User: Which surface of human spectrin beta chain, non-erythrocytic 5 (SPTBN5) does this nanobody cover?

Target: TPTMEGSLEFKQHLLPGGRQPSSSSWDSCRGNLQGSSLSLFLDERMAAEKVASIALLDLTGARCERLRGRHGRKHTFSLRLTSGAEILFAAPSEEQAESWWRALGSTAA

Starting nanobody: EVQVVESGGGLVQPGGSLRLSCAASGFSLSTSGMSVGWYRQAPGNQHERVATIIRGGGTNYPDSVKGRFTISRDNAKNTGYLQMNSLKSEDTAVYYCATQGDTMDKAFWDYWGQGTQVTVSS

In silico complex, binder last:
Amino acid sequence: TPTMEGSLEFKQHLLPGGRQPSSSSWDSCRGNLQGSSLSLFLDERMAAEKVASIALLDLTGARCERLRGRHGRKHTFSLRLTSGAEILFAAPSEEQAESWWRALGSTAA
Amino acid sequence: EVQVVESGGGLVQPGGSLRLSCAASGFSLSTSGMSVGWYRQAPGNQHERVATIIRGGGTNYPDSVKGRFTISRDNAKNTGYLQMNSLKSEDTAVYYCATQGDTMDKAFWDYWGQGTQVTVSS
Repeated sequence: TPTMEGSLEFKQHLLPGGRQPSSSSWDSCRGNLQGSSLSLFLDERMAAEKVASIALLDLTGARCERLRGRHGRKHTFSLRLTSGAEILFAAPSEEQAESWWRALGSTAA
Repeated sequence: EVQVVESGGGLVQPGGSLRLSCAASGFSLSTSGMSVGWYRQAPGNQHERVATIIRGGGTNYPDSVKGRFTISRDNAKNTGYLQMNSLKSEDTAVYYCATQGDTMDKAFWDYWGQGTQVTVSS
């Protein structure tokens, strides 16, 4: 049973090593937090089957910050991974963004 | 060094077709195959995902291209493809290819090409 799951929008801000992606845009996913790992799936079918997540993010040592509506979305937060990668997230509501931020911050600690 | 290079863009009339290629080098594919994503950006618009094929073969398309675009890959050639049919002027954009490396701490898409222009015009 995951610690938390739900719909999110996400945007790649930085690649590993702090490199810039050639294309960066908001996209939809289903997030699934279990243990110290956050899995992202592009649709509900993939999330339900738990097959072929599009991303598997190790949260150990990660930093999670509330962004409060930056980058063209409301209810946003960021994850900065030890690799130097940074992914921005937007939740459907402020309450959900707060819940994600607390869950991710607790796991990254 | 990992390289990702798009090709196959060009000028085409509405209703036409193009096939884009995404050649990757410098890393090994898993036995489940190459993960490939295609994105596009037109002037004045935000970037948009247009197709994804993930390890294991699952595909995903937004409604704007569903039924017209088909993503595929050739794992032996480390190459992904985007077949674009029934092209519309709204499909005019720079198309970018993205791939994942074979590392544990993936950052969603690890490598990106520099883009190839597709222009749909009469």

Expert: It covers a largely hydrophobic patch of strands, including target Phe10, Ile54 and Ala55, and the neighbouring loop from Leu15 to Ser25. Numbering is sequential along each chain, without an antibody scheme. All structures and binding effects here are a prediction model's estimates, not measurements.

User: The first round pairs p.Arg55Trp with p.Phe108Met in the binder. What is the expected binding outcome?

Expert: Binder Arg55, in CDR2, has no stable contact, while Phe108, in CDR3, rests against target Phe10, Gln12, Ile54 and Ala55. Binding is probably greatly diminished. No reliable bound arrangement emerges, and this round cannot separate the two mutations. The starting design remains the parent sequence.

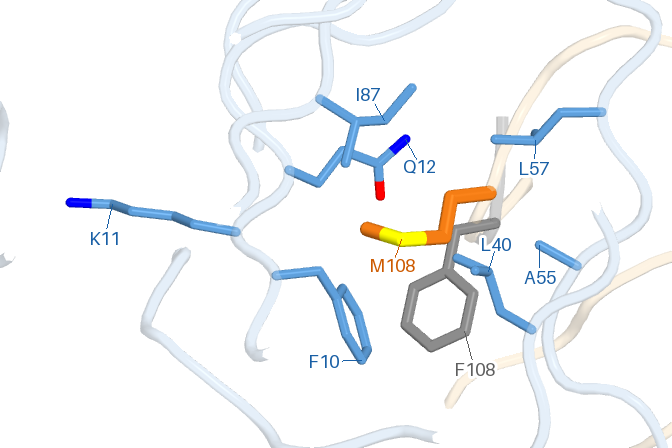
Binder p.Phe108Met is shown with the old side chain gray, the new one orange, and target residues including Phe10, Gln12 and Ala55 blue. Here and below, any dashes link polar atoms that lie close in one sampled model; some don't hold up in repeat predictions, and the text doesn't count them.

User: Would p.Thr52Leu with p.Phe108Met hurt the binder's grip?

Expert: Binder Thr52, in CDR2, touches target Leu42, and Phe108 lies on the strand patch. Yes, predicted binding weakens sharply, so the parent sequence stays. The nanobody has no clear placement, and the methionine shared by both rounds is a suspect.

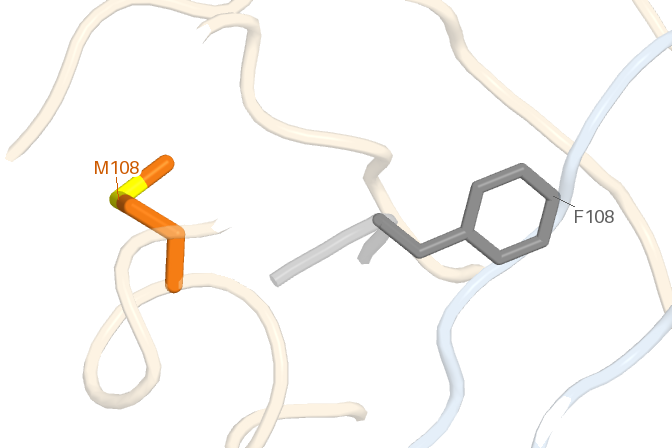
Binder p.Phe108Met is shown with the old binder overlaid on the new pose.

User: In the model, does p.Ile54Val with p.Phe108Ile tighten or loosen the complex?

Expert: The binder's own Ile54, in CDR2, contacts target Met46 and Ala52, while Phe108 meets the patch around target Phe10. The modelled complex tightens greatly, and this becomes the parent sequence.

Binder Val54 touches target Ala52 and Ile54. Binder Ile108 nestles among target Phe10, Leu40, Ile54 and Ile87, and its backbone hydrogen-bonds to Gln12, although binder Trp109 stops packing against that glutamine. A compact, branched side chain may fit this patch better than a ring, but either mutation could supply the gain.

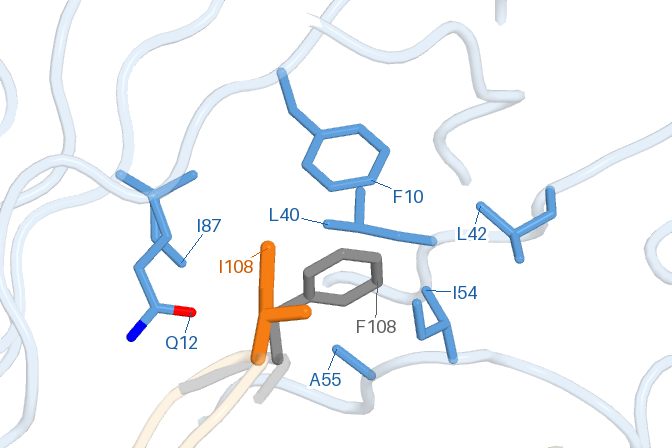
Binder p.Phe108Ile is shown with target residues including Phe10, Leu40, Ile54 and Ile87.

User: Before I put p.Val54Gly on the order sheet, does it hurt binding?

Expert: Binder Val54 sits against target Ala52 and Ile54. Yes, predicted binding suffers badly, so valine stays. No dependable complex forms, plausibly because glycine removes the hydrophobic contact and makes CDR2 more flexible.

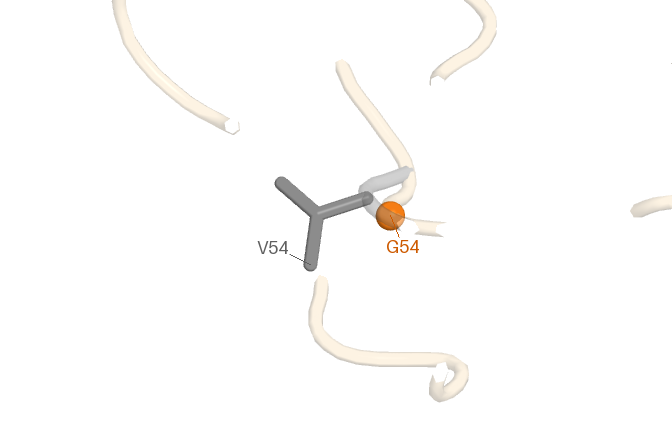
Binder p.Val54Gly is shown with the old binder overlaid on the new pose.

User: What outcome is expected for p.Ile108Met?

Expert: Binder Ile108 occupies the patch around target Phe10 and Ile87. Binding is probably much weaker, with no trustworthy pose, and isoleucine is kept. Methionine is tested alone here, which supports the earlier suspicion. It is hydrophobic too, but its flexible chain may hold the required shape less well than isoleucine or phenylalanine.

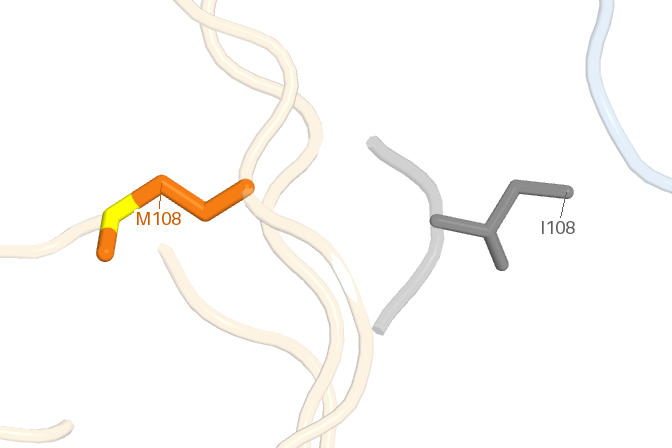
Binder p.Ile108Met is shown with the old binder overlaid on the new pose.

User: Would p.Tyr111Gln hurt the grip on the target?

Expert: Binder Tyr111, in CDR3, only grazes target Arg19. Yes, the predicted grip is far weaker, and tyrosine stays. The model cannot settle on a placement. So slight a contact doesn't explain this, though the ring may help shape CDR3.

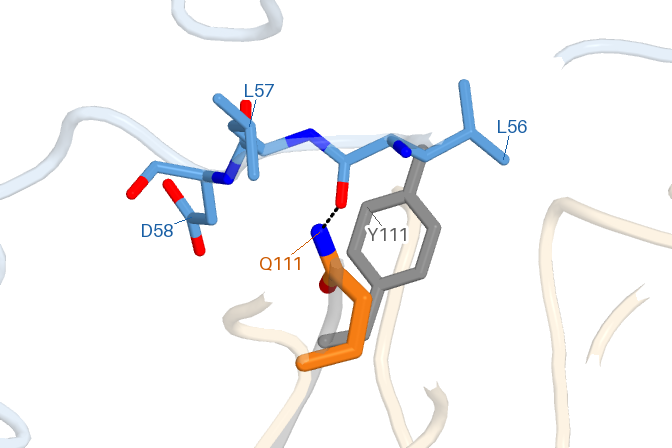
An overlay on the new pose shows binder p.Tyr111Gln with target Leu56, Leu57 and Asp58.

User: Does p.Val54Arg tighten or loosen the computed complex?

Expert: Binder Val54 faces two nonpolar target residues, Ala52 and Ile54. The computed complex loosens severely and loses any definite arrangement, so the parent sequence stands. Arginine is probably too long and too charged here. Together with glycine, it suggests a need for a modest hydrophobic side chain.

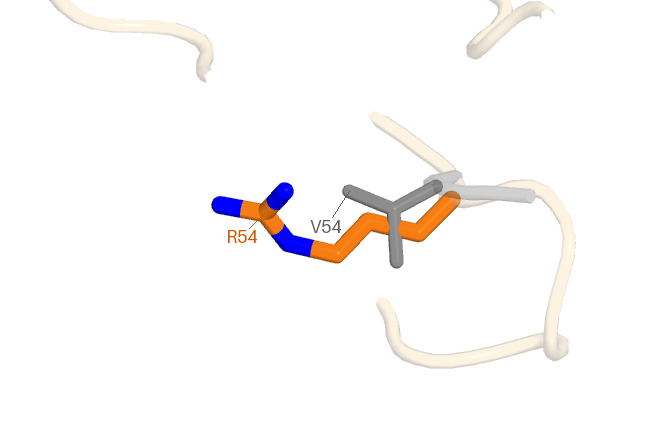
Binder p.Val54Arg is shown with the old binder overlaid on the new pose.

User: Before I order p.Gln100His with p.Trp109Tyr, does the pair hurt binding?

Expert: In CDR3, Gln100 hydrogen-bonds to the backbone of target Ile54. Binder Trp109 leans on that same residue and bonds through its own backbone to target Gln12. Yes, binding is predicted to suffer heavily, and neither mutation is kept. No convincing pose remains. Histidine may fall short of the backbone, or tyrosine may cover too little surface.

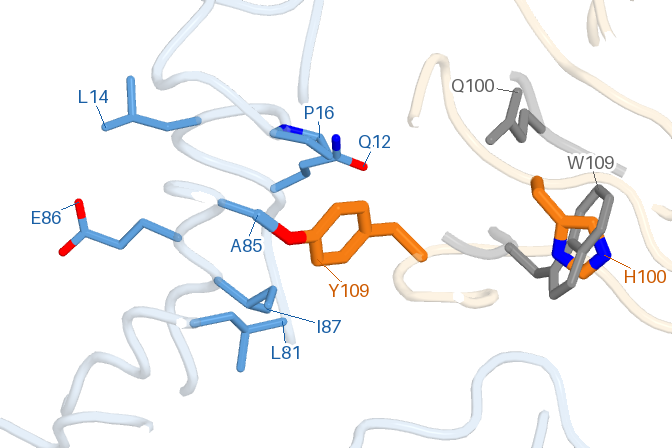
An overlay on the new pose shows binder p.Gln100His and p.Trp109Tyr with target residues including Gln12, Pro16 and Ile87.

User: What is the expected outcome of p.Gln100Arg with p.Asp105Tyr?

Expert: Binder Gln100 bonds to the target Ile54 backbone, and Asp105, also in CDR3, lies against target Asp58. Binding is probably improved, and both mutations enter the parent sequence.

Arg100 preserves the hydrogen bond. Tyr105 contacts target Leu56 and Asp58 and makes backbone-to-backbone hydrogen bonds with them, while binder Ile108 loses touch with target Leu40. Removing a negative charge beside Asp58 may let the backbones pair, though neither mutation is tested alone.

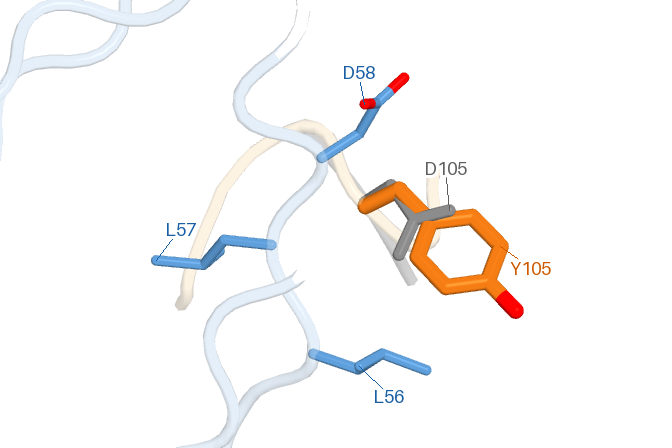
Binder p.Asp105Tyr is shown with target Leu56, Leu57 and Asp58.

User: Would the p.Ala107Ser variant hurt the binder's hold?

Expert: Binder Ala107, in CDR3, rests on target Pro16. Yes, it is expected to weaken binding greatly, so alanine stays. The bound position becomes uncertain, perhaps because a hydroxyl is costly to bury against proline's nonpolar ring.

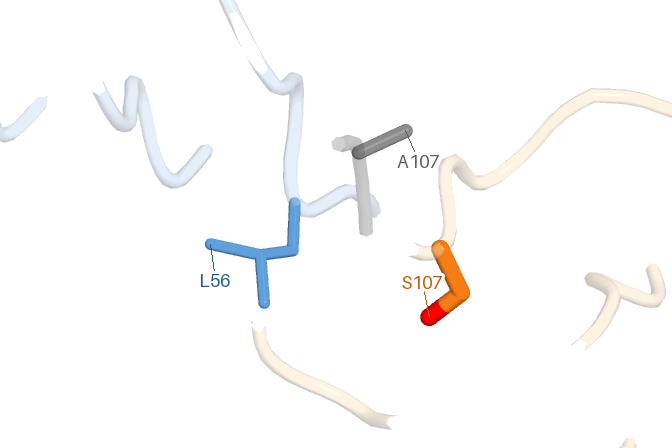
An overlay on the new pose shows binder p.Ala107Ser with target Leu56.

User: In the model, does p.Gly58Gln with p.Tyr111Glu tighten or loosen the complex?

Expert: Binder Gly58, in CDR2, just brushes target Ala52, and Tyr111 now packs against target Arg19. The modelled complex loosens drastically, and both mutations are dropped. Although glutamate could in principle pair with arginine, no credible pose appears. Losing the ring is the likelier cause, given p.Tyr111Gln, but Gln58 may contribute.

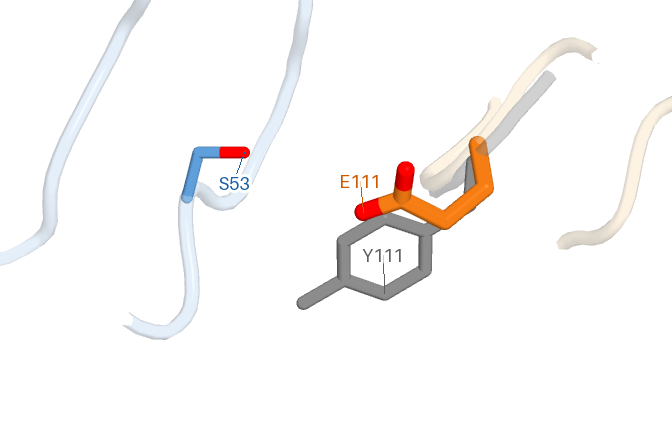
An overlay on the new pose shows binder p.Tyr111Glu with target Ser53.

User: Before p.Trp109Ile with p.Asp110Tyr goes on the order sheet, does it hurt binding?

Expert: Binder Trp109 contacts target Ile54 and Gln12, and the backbone of neighbouring Asp110 hydrogen-bonds to target Arg19. Yes, predicted binding falls steeply, leaving the parent sequence unchanged. There is no reliable complex to inspect. Both rounds that replace Trp109 fare poorly, suggesting its large ring matters, but each carries a second mutation.

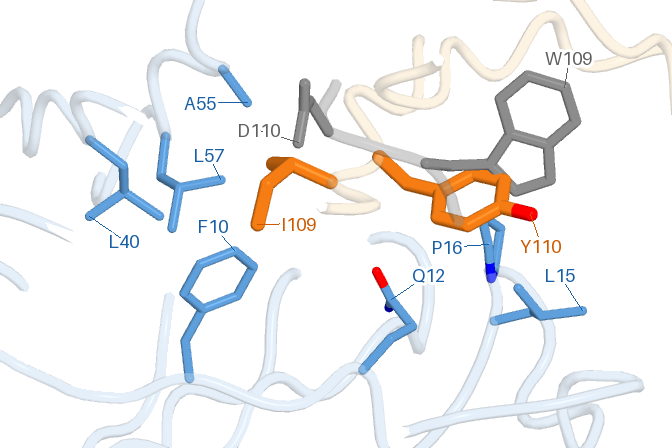
An overlay on the new pose shows binder p.Trp109Ile and p.Asp110Tyr with target residues including Phe10, Gln12 and Leu15.

User: What should I expect from p.Thr52Ser?

Expert: In the current parent sequence, binder Thr52 touches target Ile54. Binding is probably much diminished, with no settled pose, so threonine stays. Serine keeps the hydroxyl but lacks the methyl group, which may provide packing or steady the local backbone. The earlier leucine says little, since it came with Met108.

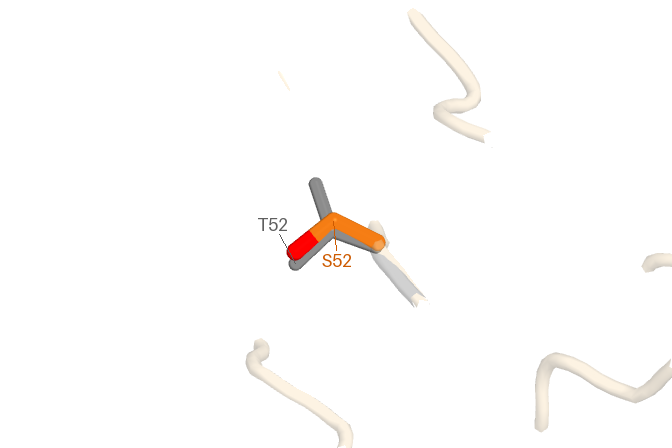
Binder p.Thr52Ser is shown with the old binder overlaid on the new pose.

User: Would p.Gly58Tyr with p.Lys106Arg hurt the grip?

Expert: Binder Gly58 skims target Ala52, while Lys106, in CDR3, touches target Ser83 and bonds to it through the binder backbone. No, predicted binding improves, and the pair joins the parent sequence.

Tyr58 lies against target Val51 and Ala52. Arg106 retains the Ser83 interactions and also reaches target Pro16. Both plausibly help by covering more surface, and their shares cannot be separated.

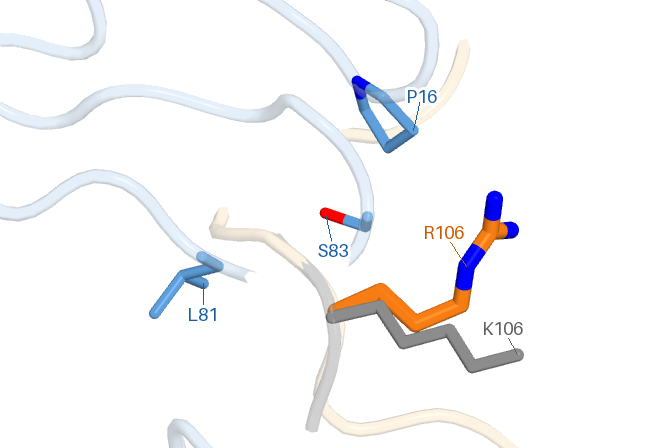
Binder p.Lys106Arg is shown with target Pro16, Leu81 and Ser83.

User: Does p.Arg100Phe tighten or loosen the modelled complex?

Expert: Binder Arg100 hydrogen-bonds to the backbone of target Ile54. The modelled complex loosens greatly, and arginine is retained. The nanobody finds no secure position, probably because phenylalanine cannot donate the hydrogen bond that glutamine and arginine both offer.

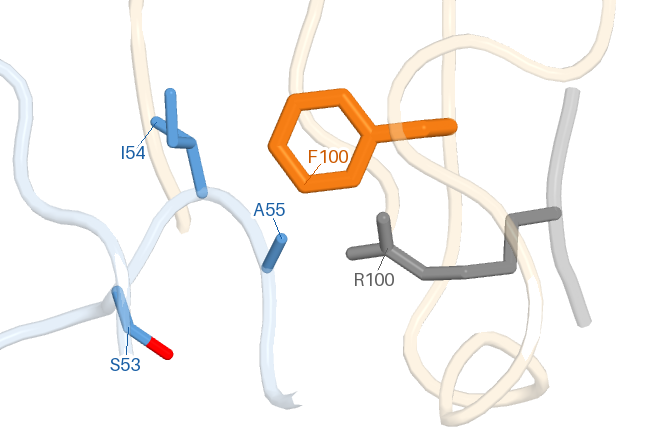
Binder p.Arg100Phe is shown with target Ser53, Ile54 and Ala55.

User: Which design ranks best overall?

Expert: The one carrying p.Ile54Val, p.Gly58Tyr, p.Gln100Arg, p.Asp105Tyr, p.Lys106Arg and p.Phe108Ile. It is predicted to bind far better than the start, with a confidently modelled interface.

Its sequence is: EVQVVESGGGLVQPGGSLRLSCAASGFSLSTSGMSVGWYRQAPGNQHERVATIVRGGYTNYPDSVKGRFTISRDNAKNTGYLQMNSLKSEDTAVYYCATRGDTMYRAIWDYWGQGTQVTVSS

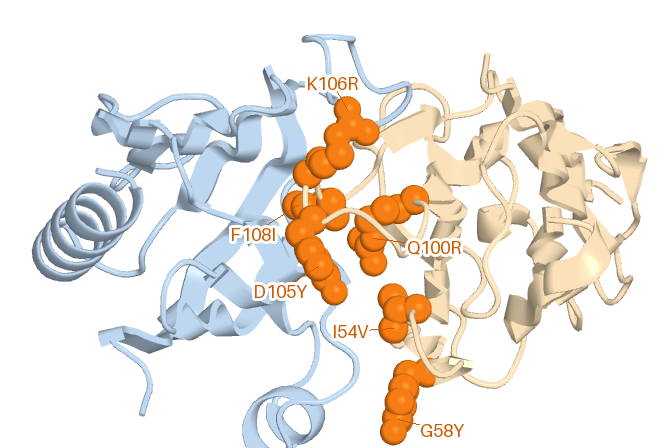
The whole final complex is shown with the target pale blue, the binder pale orange, and side chains that differ from the start as orange spheres.

User: What does this target want from a binder?

Expert: The predictions favor compact, branched side chains on the hydrophobic patch: binder Ile108 against target Phe10 and Ile87, and binder Thr52 and Val54 against target Ile54. Binder position 100 suits a long hydrogen-bond donor, and position 107 a small nonpolar residue against target Pro16. Aromatic Trp109 and Tyr111 appear worth keeping. Binder Tyr58, Tyr105 and Arg106 extend the contact, though each is supported only as half of a pair.

The framework also contributes, although no round varies it. Its Tyr39, His47, Tyr96 and Trp112 gather around target Ser23, and its Arg49 forms a salt bridge with target Asp27.

In the binder, the predictions disfavor methionine at 108, glycine or arginine at 54, serine at 52 or 107, phenylalanine at 100, and trading the ring at 111 for a flexible polar chain.